Swaps in a nanobody against a DUF2442 domain-containing protein

The target was a DUF2442 domain-containing protein from Alphaproteobacteria.

Target sequence: MSTLEIDVGDIRPVAVEFTADELVVTLADGRRIATPLDWYPSLLHASAAARTNFELMPMGIHWPELDEDLGIAGMLRGRSATRASQA

Starting nanobody, numbered sequentially along the chain: QVQLVETGGGLVQPGGSLRLSCTASGFTFSSYYMHWVRQAPGKGLEWLSSISKKRGRASYADSVKGRFTISRDNAKNTLYLQMNSLQPDDTAVYFCARSVFGSPIEDFDYWGQGTQVTVSS

Predicted complex (target, then binder):
């Protein structure tokens, strides 16, 4: 069984958007990942200002006001693992 | 040299309490999420709890929520797990681990060697 191999340059986040119930991340290779916002209570309950105060990193997204770090590789790997892992 | 060393395991009676410590060295402790994971005899790894880098935001598996409390002291490079109301099903080897992101267990990049907790009459 093969593991997904991800080129770092391809998965670099370039945009972050919020809908009413989803976090949407756009990657440098054009893919978009949408995930339920309620999987991330820190983001769900944050003010609009805190949500939009993020830093795009080569492999993830950092929210300094929320102490939240979201890794793109983890978002891509597993539907069930993503829901189980809140840390 | 990255090291994570768990201590505080042992034998405890059902209903008892135990506090585990994980002492970190060889890296900037406050730059990492920290986690507790256990492995019961004959079972796979079970994620228990995670704590964010600086503000101590914690999350828990349903199986331990309300009984276990994760905490960290970044000045002492130490992670803790307070375990209350222990039952025989909590018998396992308990590991601490780190990650850069709030990520699934597959992304934890360094693990301690574990400490045995045994809950028995």
């Amino acid at each position: 069984m093969s593991t997904l191999e991800i080129d770092v340059g391809d998965i670099r986040p370039v945009a972050v958007e919020f809908t009413a119930d989803e976090l949407v991340v756009t990657l440098a290779d054009g893919r978009r990942i949408a995930t339920p916002l309620d999987w991330y209570p820190s983001l769900l309950h944050a003010s609009a200002a805190a949500r939009t105060n993020f830093e795009l990193m080569p492999m993830g997204i950092h929210w300094p006001e929320l102490d939240e770090d979201l890794g793109i590789a983890g978002m891509l790997r597993g539907r069930s693992a993503t829901r189980a892992s809140q840390a | 040299q990255v090291q994570l060393v768990e201590t505080g395991g042992g034998l405890v009676q059902p209903g008892g309490s135990l506090r585990l410590s994980c002492t970190a060295s060889g890296f900037t402790f406050s730059s990492y999420y920290m986690h507790w994971v256990r492995q019961a005899p004959g079972k796979g790894l079970e994620w228990l709890s995670s704590i964010s880098k600086k503000r101590g935001r914690a999350s828990y598996a349903d199986s331990v929520k309300g009984r276990f409390t994760i905490s960290r002291d970044n000045a002492k490079n130490t992670l803790y797990l307070q375990m209350n109301s222990l039952q025989p099903d909590d018998t396992a080897v308990y590991f601490c681990a780190r990650s850069v992101f709030g990520s699934p267990i597959e992304d934890f990049d360094y693990w301690g060697q574990g400490t045995q907790v045994t809950v028995s009459s």

All structures and binding outcomes here were computed, and none was measured.

Trial 1 swapped S to L at position 103 in the binder's CDR3, where serine had no consistent target contact. With this swap applied, predicted binding went down, so the start remained the running best. The variant could not be placed confidently on the target. A bulky, greasy side chain may have suited this spot poorly.

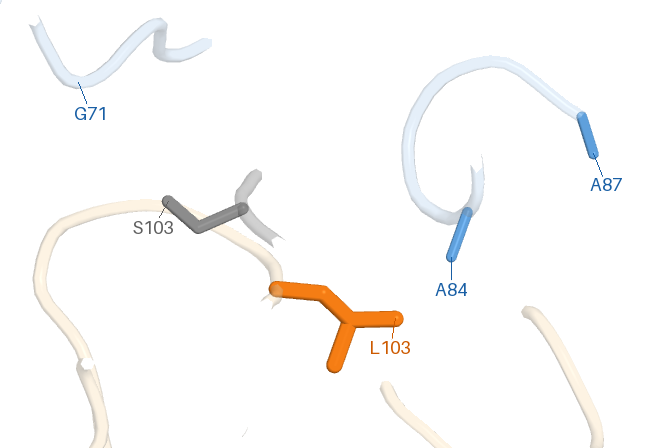
S to L at position 103, with the old side chain in gray, the new one in orange and target G71, A84 and A87 in blue. Each close-up shows one of several predicted models, with close polar atoms joined by dashes; the description keeps to bonds found in a majority of the models.

Trial 2 swapped K to R at position 54 in CDR2, where the lysine's backbone hydrogen-bonded to target D67. Honestly, the mutant looked like a wash in the predictions, and it was not kept. R54 made the same backbone bond, which probably depended little on the side chain.

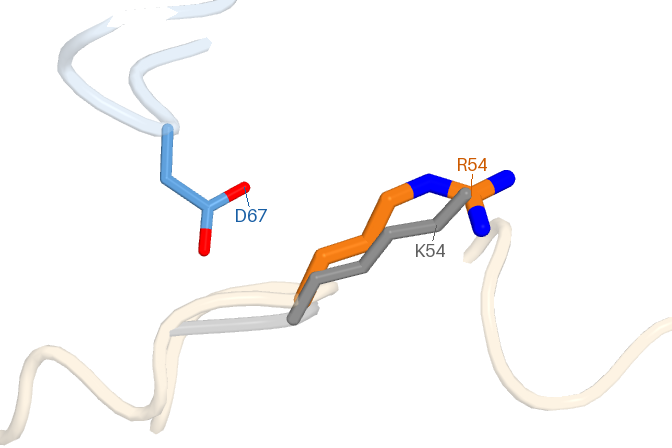
K to R at position 54, with target D67.

Trial 3 swapped S to R at position 59 in CDR2, where serine grazed target Q86 and A87. Against the target, the variant was predicted to perform on par with the running best and was set aside. R59 rested against target A84 and A87, but touching this end of the chain apparently added little.

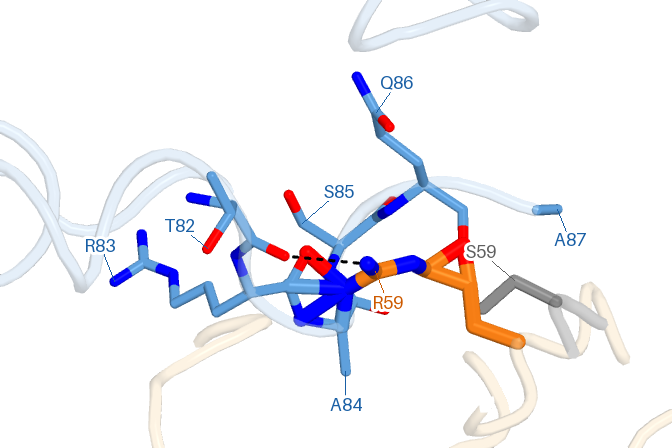
S to R at position 59, with target T82 through A87.

Trial 4 swapped P to S at position 104 in CDR3, where proline only brushed target G74. Under this swap, the modelled interface became stronger, and the variant became the running best. S104 made only glancing contact with target R77 and S80, too little to explain the gain. Removing proline's rigid ring may have let the loop settle more comfortably.

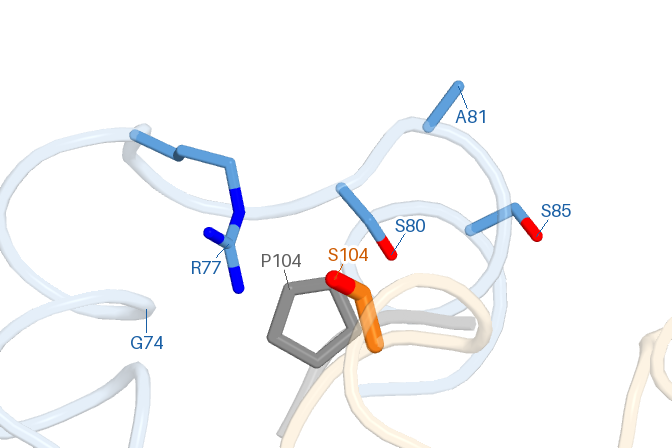
P to S at position 104, with target G74, R77 and S80.

Trial 5 swapped F to L at position 101 in CDR3, whose ring lay against target M59, G60, D69, L70 and G71. This entry was a large predicted regression from the running best. No reliable binding arrangement emerged. Leucine is also hydrophobic, so the patch likely needed phenylalanine's larger, flatter surface.

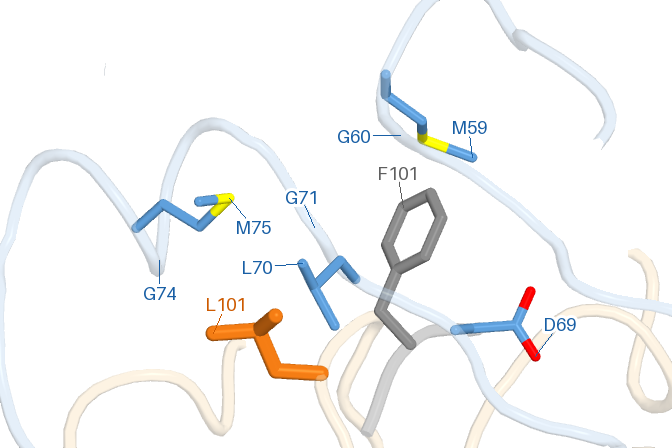
F to L at position 101, with target M59, G60 and D69 through G71.

Trial 6 swapped S to D at position 52 in CDR2, where serine hydrogen-bonded to target D67. Once the swap was applied, predicted binding went down sharply. The variant's placement was uncertain, but replacing a hydrogen bond donor with a negative charge beside D67 probably turned attraction into repulsion.

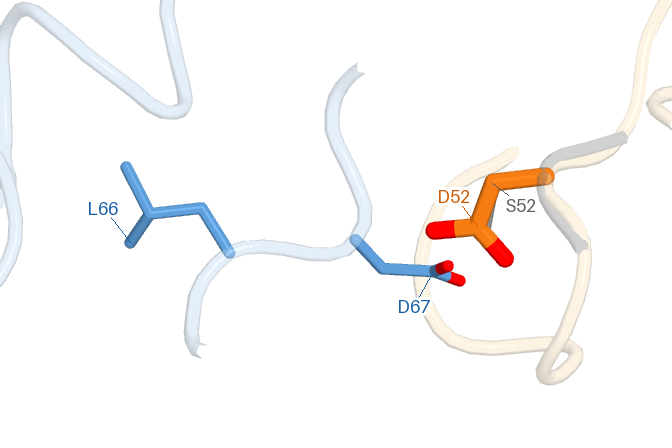
S to D at position 52, overlaid on the earlier design's pose, with target L66 and D67.

Trial 7 swapped K to G at position 53 in CDR2. The lysine leaned on target D69 and formed a salt bridge with it, while its backbone bonded to target D67. Honestly, the mutant looked like a big step backward in predicted binding. It had no trustworthy pose. Glycine removed the charged side chain and may also have loosened the loop.

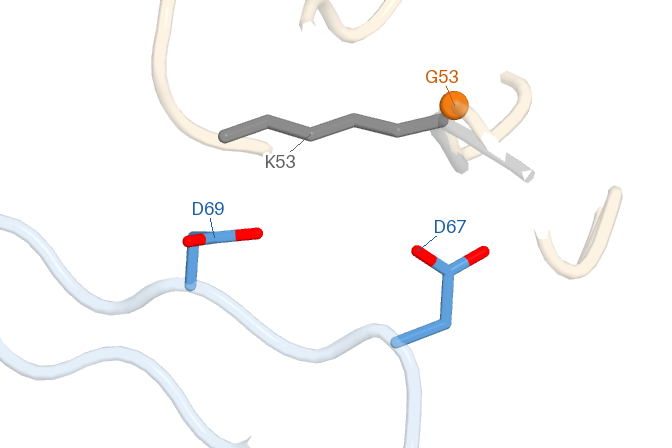
K to G at position 53, overlaid on the earlier design's pose, with target D67 and D69.

Trial 8 swapped S to D at position 103, where serine now skimmed target R83. Against the target, the modelled variant performed about as well as the running best, which stayed in place. D103 hydrogen-bonded through its backbone to target T82. Unlike leucine, a small polar side chain seemed acceptable here, though the charge brought no evident benefit.

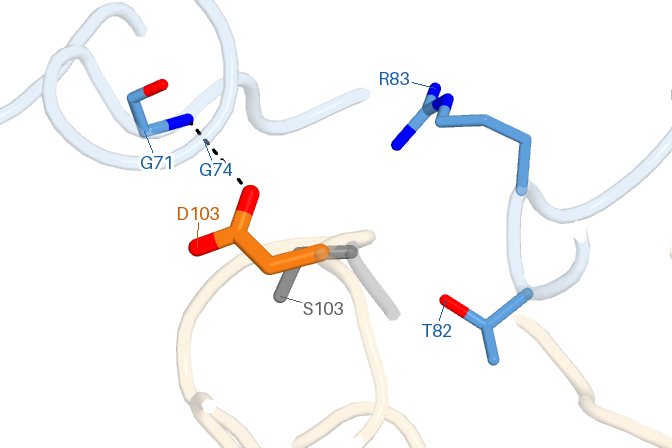
S to D at position 103, with target G71, G74, T82 and R83.

Trial 9 swapped K to H at position 54, whose contact was still the backbone bond to target D67. Under this swap, the predicted interface became neither stronger nor weaker, and lysine stayed. H54 kept the bond and also pressed against D67. With lysine, arginine and histidine faring alike, the backbone seemed to do the work.

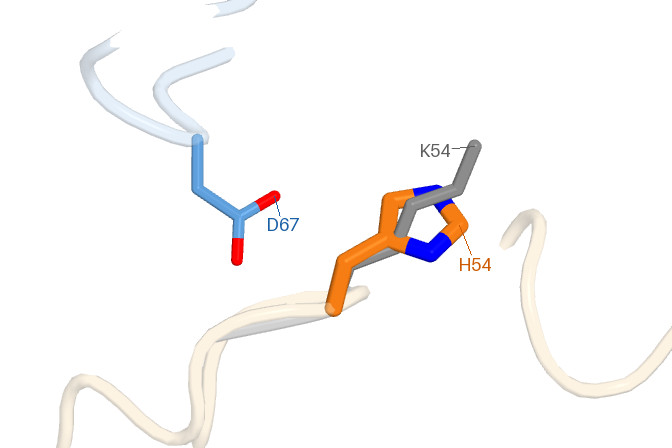
K to H at position 54, with target D67.

Trial 10 swapped S to R at position 104, where serine lightly touched target R77 and S80. The entry came out as a predicted regression from the running best. R104 lay against target R79 and R83, and crowding positive charges together likely cost more than the added contact returned.

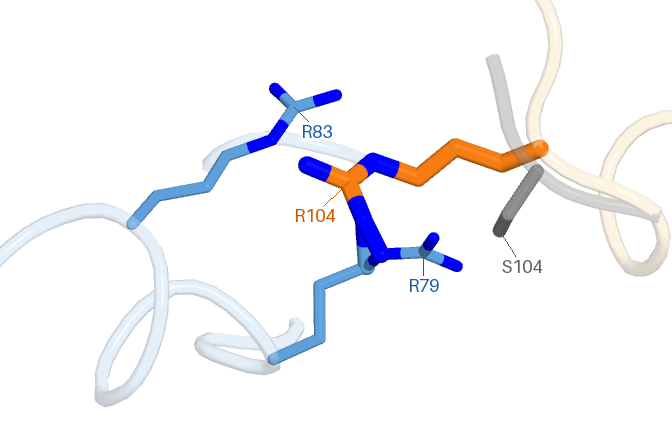
S to R at position 104, with the old binder overlaid on the new pose beside target R79 and R83.

Trial 11 swapped K to H at position 53, replacing the lysine paired with target D69. With histidine there, computed binding dropped steeply. No convincing complex was found. Histidine is shorter and mostly uncharged at neutral pH, so it probably could not sustain the salt bridge.

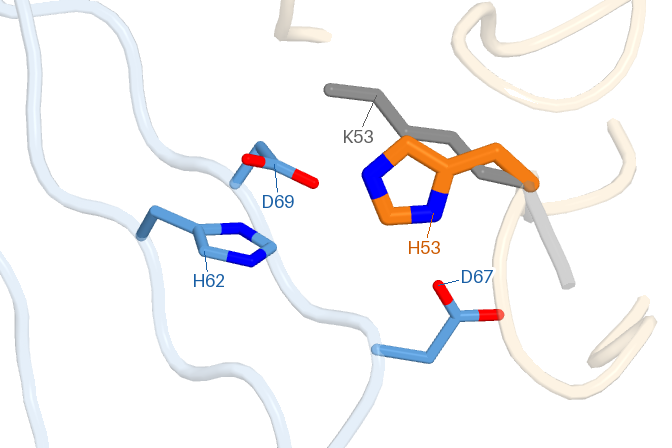
K to H at position 53, overlaid on the earlier design's pose, with target H62, D67 and D69.

Trial 12 swapped R to L at position 55 in CDR2. The arginine hydrogen-bonded to the backbone of target E65 and rested on target D67, to which its own backbone also bonded. Honestly, the mutant looked like an improvement in predicted binding, and it became the running best. L55 gave up the E65 bond, kept the D67 contacts and nestled against target L66. Hydrophobic contact may have been worth more than an exposed hydrogen bond from a flexible side chain.

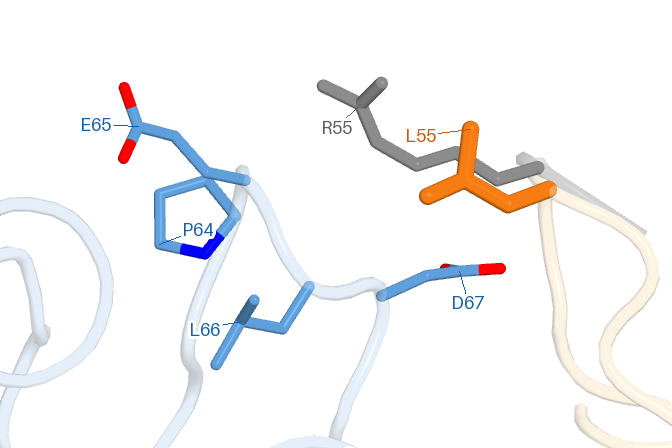
R to L at position 55, with target P64 through D67.

Trial 13 swapped S to D at position 104, where serine now just reached target T82. Against the target, the variant was computed to be level with the running best and was not carried forward. D104 formed a salt bridge with target R77. The cost of stripping water from those charges may have cancelled their attraction.

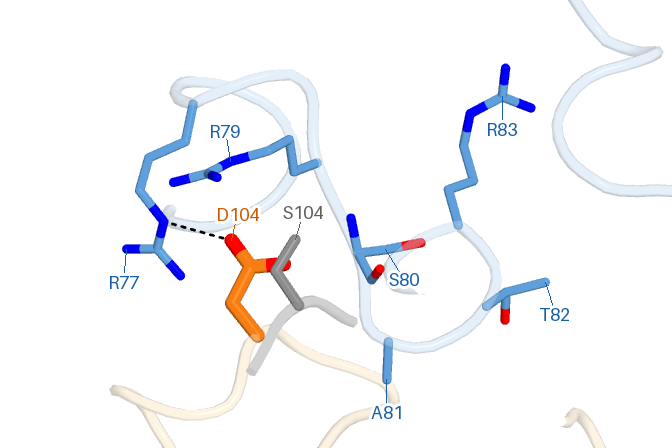
S to D at position 104, with target R77 and R79 through R83.

Trial 14 swapped R to K at position 57 in CDR2. On the target, the arginine touched S42, hydrogen-bonded to the backbone of L66 and D67, and formed a salt bridge with E68. Under this swap, the modelled interface became weaker. K57 retained only the L66 bond, and binder Y33 also lost its hydrogen bond to target E68. Charge alone was apparently insufficient without arginine's broad guanidinium group, which can engage several partners at once.

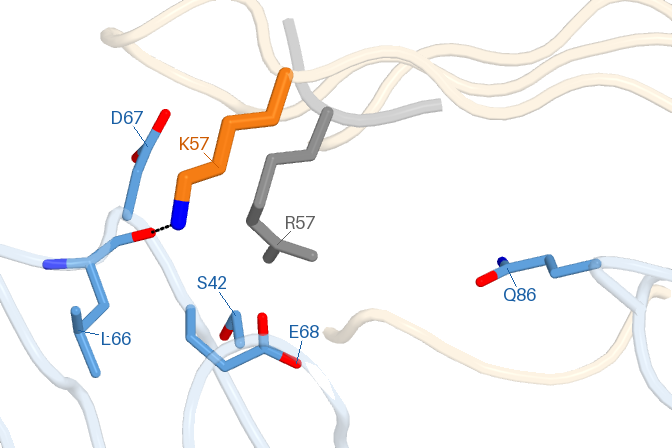
R to K at position 57, with target S42 and L66 through E68.

Trial 15 swapped Y to D at position 33 in CDR1. The tyrosine sat against target D69 and hydrogen-bonded to target E68 and the backbone of D67 and D69. This entry marked a severe predicted regression from the running best. The variant found no dependable placement. Aspartate likely lacked the reach for those bonds and was repelled by the acidic strand.

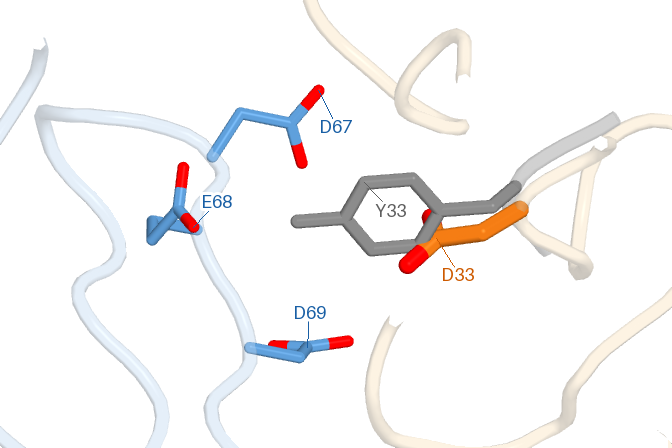
Y to D at position 33, with target D67, E68 and D69.

Trial 16 swapped S to N at position 103, where serine had no lasting target contact in the running best. When this swap was applied, predicted binding went up, giving a new running best. N103 tucked against target L70, hydrogen-bonded to the backbone of target G71 and used its own backbone to bond to target S80. Elsewhere, binder W47 gained contact with target A81 and T82, and binder A58 formed a backbone-to-backbone bond with target A87. Asparagine's amide can donate hydrogen bonds, unlike the side chains of aspartate and leucine, and reaches farther than serine. That may explain its advantage, though the distant contacts could have contributed.

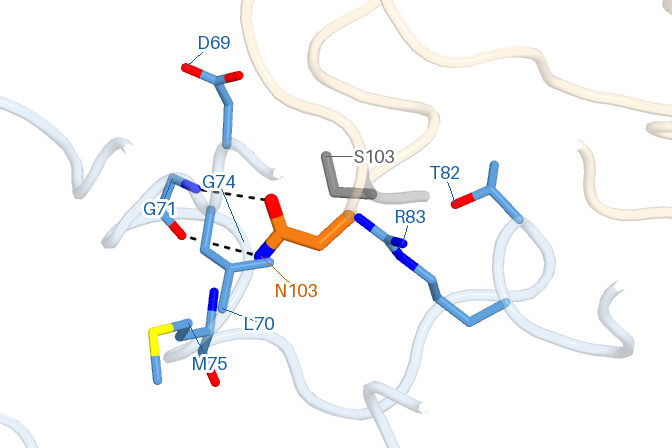
S to N at position 103, with target L70, G71, T82 and R83.

Trial 17 swapped K to S at position 53, where lysine still held target D69 by its side chain and D67 by its backbone. Honestly, the mutant looked like a major step backward in the predictions. Its position on the target was unresolved. Serine fared like glycine and histidine, suggesting that this site needed a long, positively charged side chain.

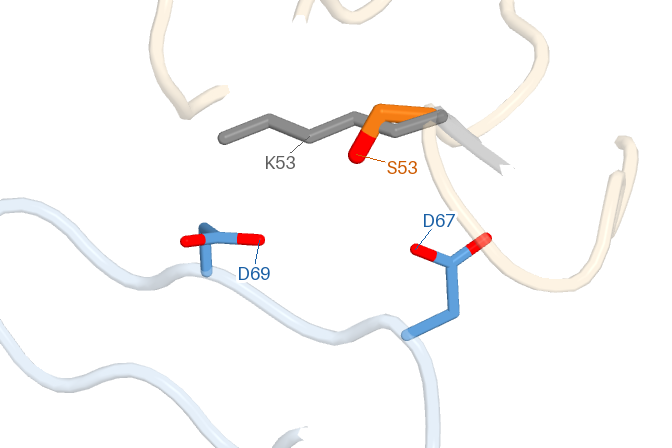
K to S at position 53, overlaid on the earlier design's pose, with target D67 and D69.

Trial 18 swapped S to G at position 59, where serine now hydrogen-bonded to the backbone of target T82 and lay against target Q86. Against the target, the variant was predicted to perform on par with the running best, so serine stayed. G59 only grazed target S85, Q86 and A87. Since neither enlarging nor removing this side chain mattered much, its contacts were probably dispensable.

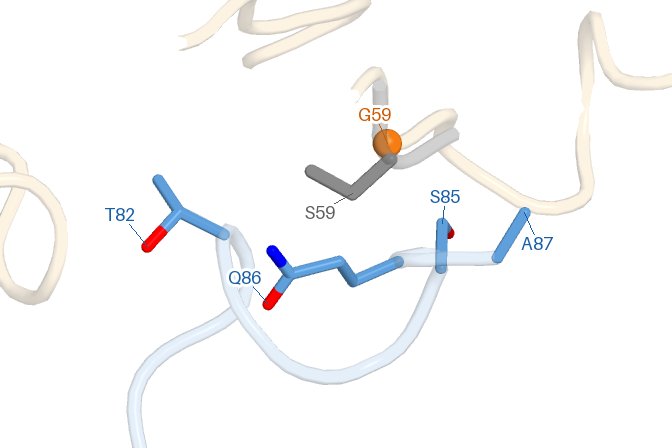
S to G at position 59, with target T82 and S85 through A87.

The best design overall came from trial 16 and carried R to L at position 55, S to N at position 103 and P to S at position 104. Its predicted binding ranked far above the start's, with moderate confidence in the modelled interface.

Best sequence: QVQLVETGGGLVQPGGSLRLSCTASGFTFSSYYMHWVRQAPGKGLEWLSSISKKLGRASYADSVKGRFTISRDNAKNTLYLQMNSLQPDDTAVYFCARSVFGNSIEDFDYWGQGTQVTVSS

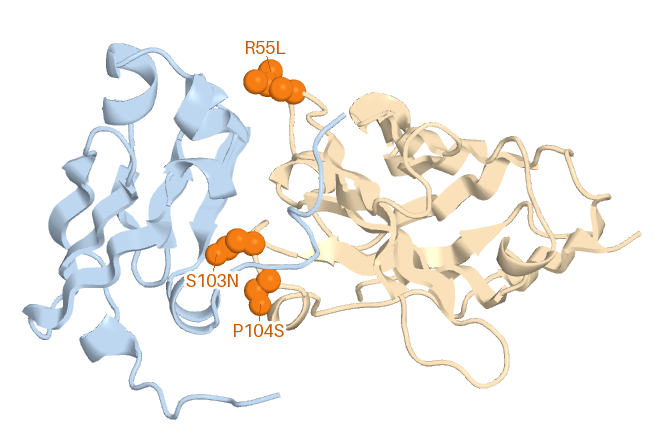
The whole final complex, with the target in pale blue, the binder in pale orange and the side chains that differ from the start as orange spheres.

For this target, the predictions favored a binder that gripped the strand from D67 to G71. Its acidic part called for a tyrosine at binder position 33, a small hydrogen bond donor at 52, a lysine at 53 to pair with target D69 and an arginine at 57 to pair with target E68. Binder F101 supplied an aromatic ring for the patch around target M59 and L70. Around that core, the predictions preferred a hydrophobic leucine at 55, an amide at 103 and a small polar residue at 104, while 54 and 59 tolerated the swaps tried.

The predictions argued against acids at binder positions 33 and 52, losing the charge at 53, a greasy side chain at 103, and proline or arginine at 104, near the target's own arginines. They also disfavored seemingly conservative swaps at 57 and 101, where shape appeared to matter along with charge or hydrophobicity.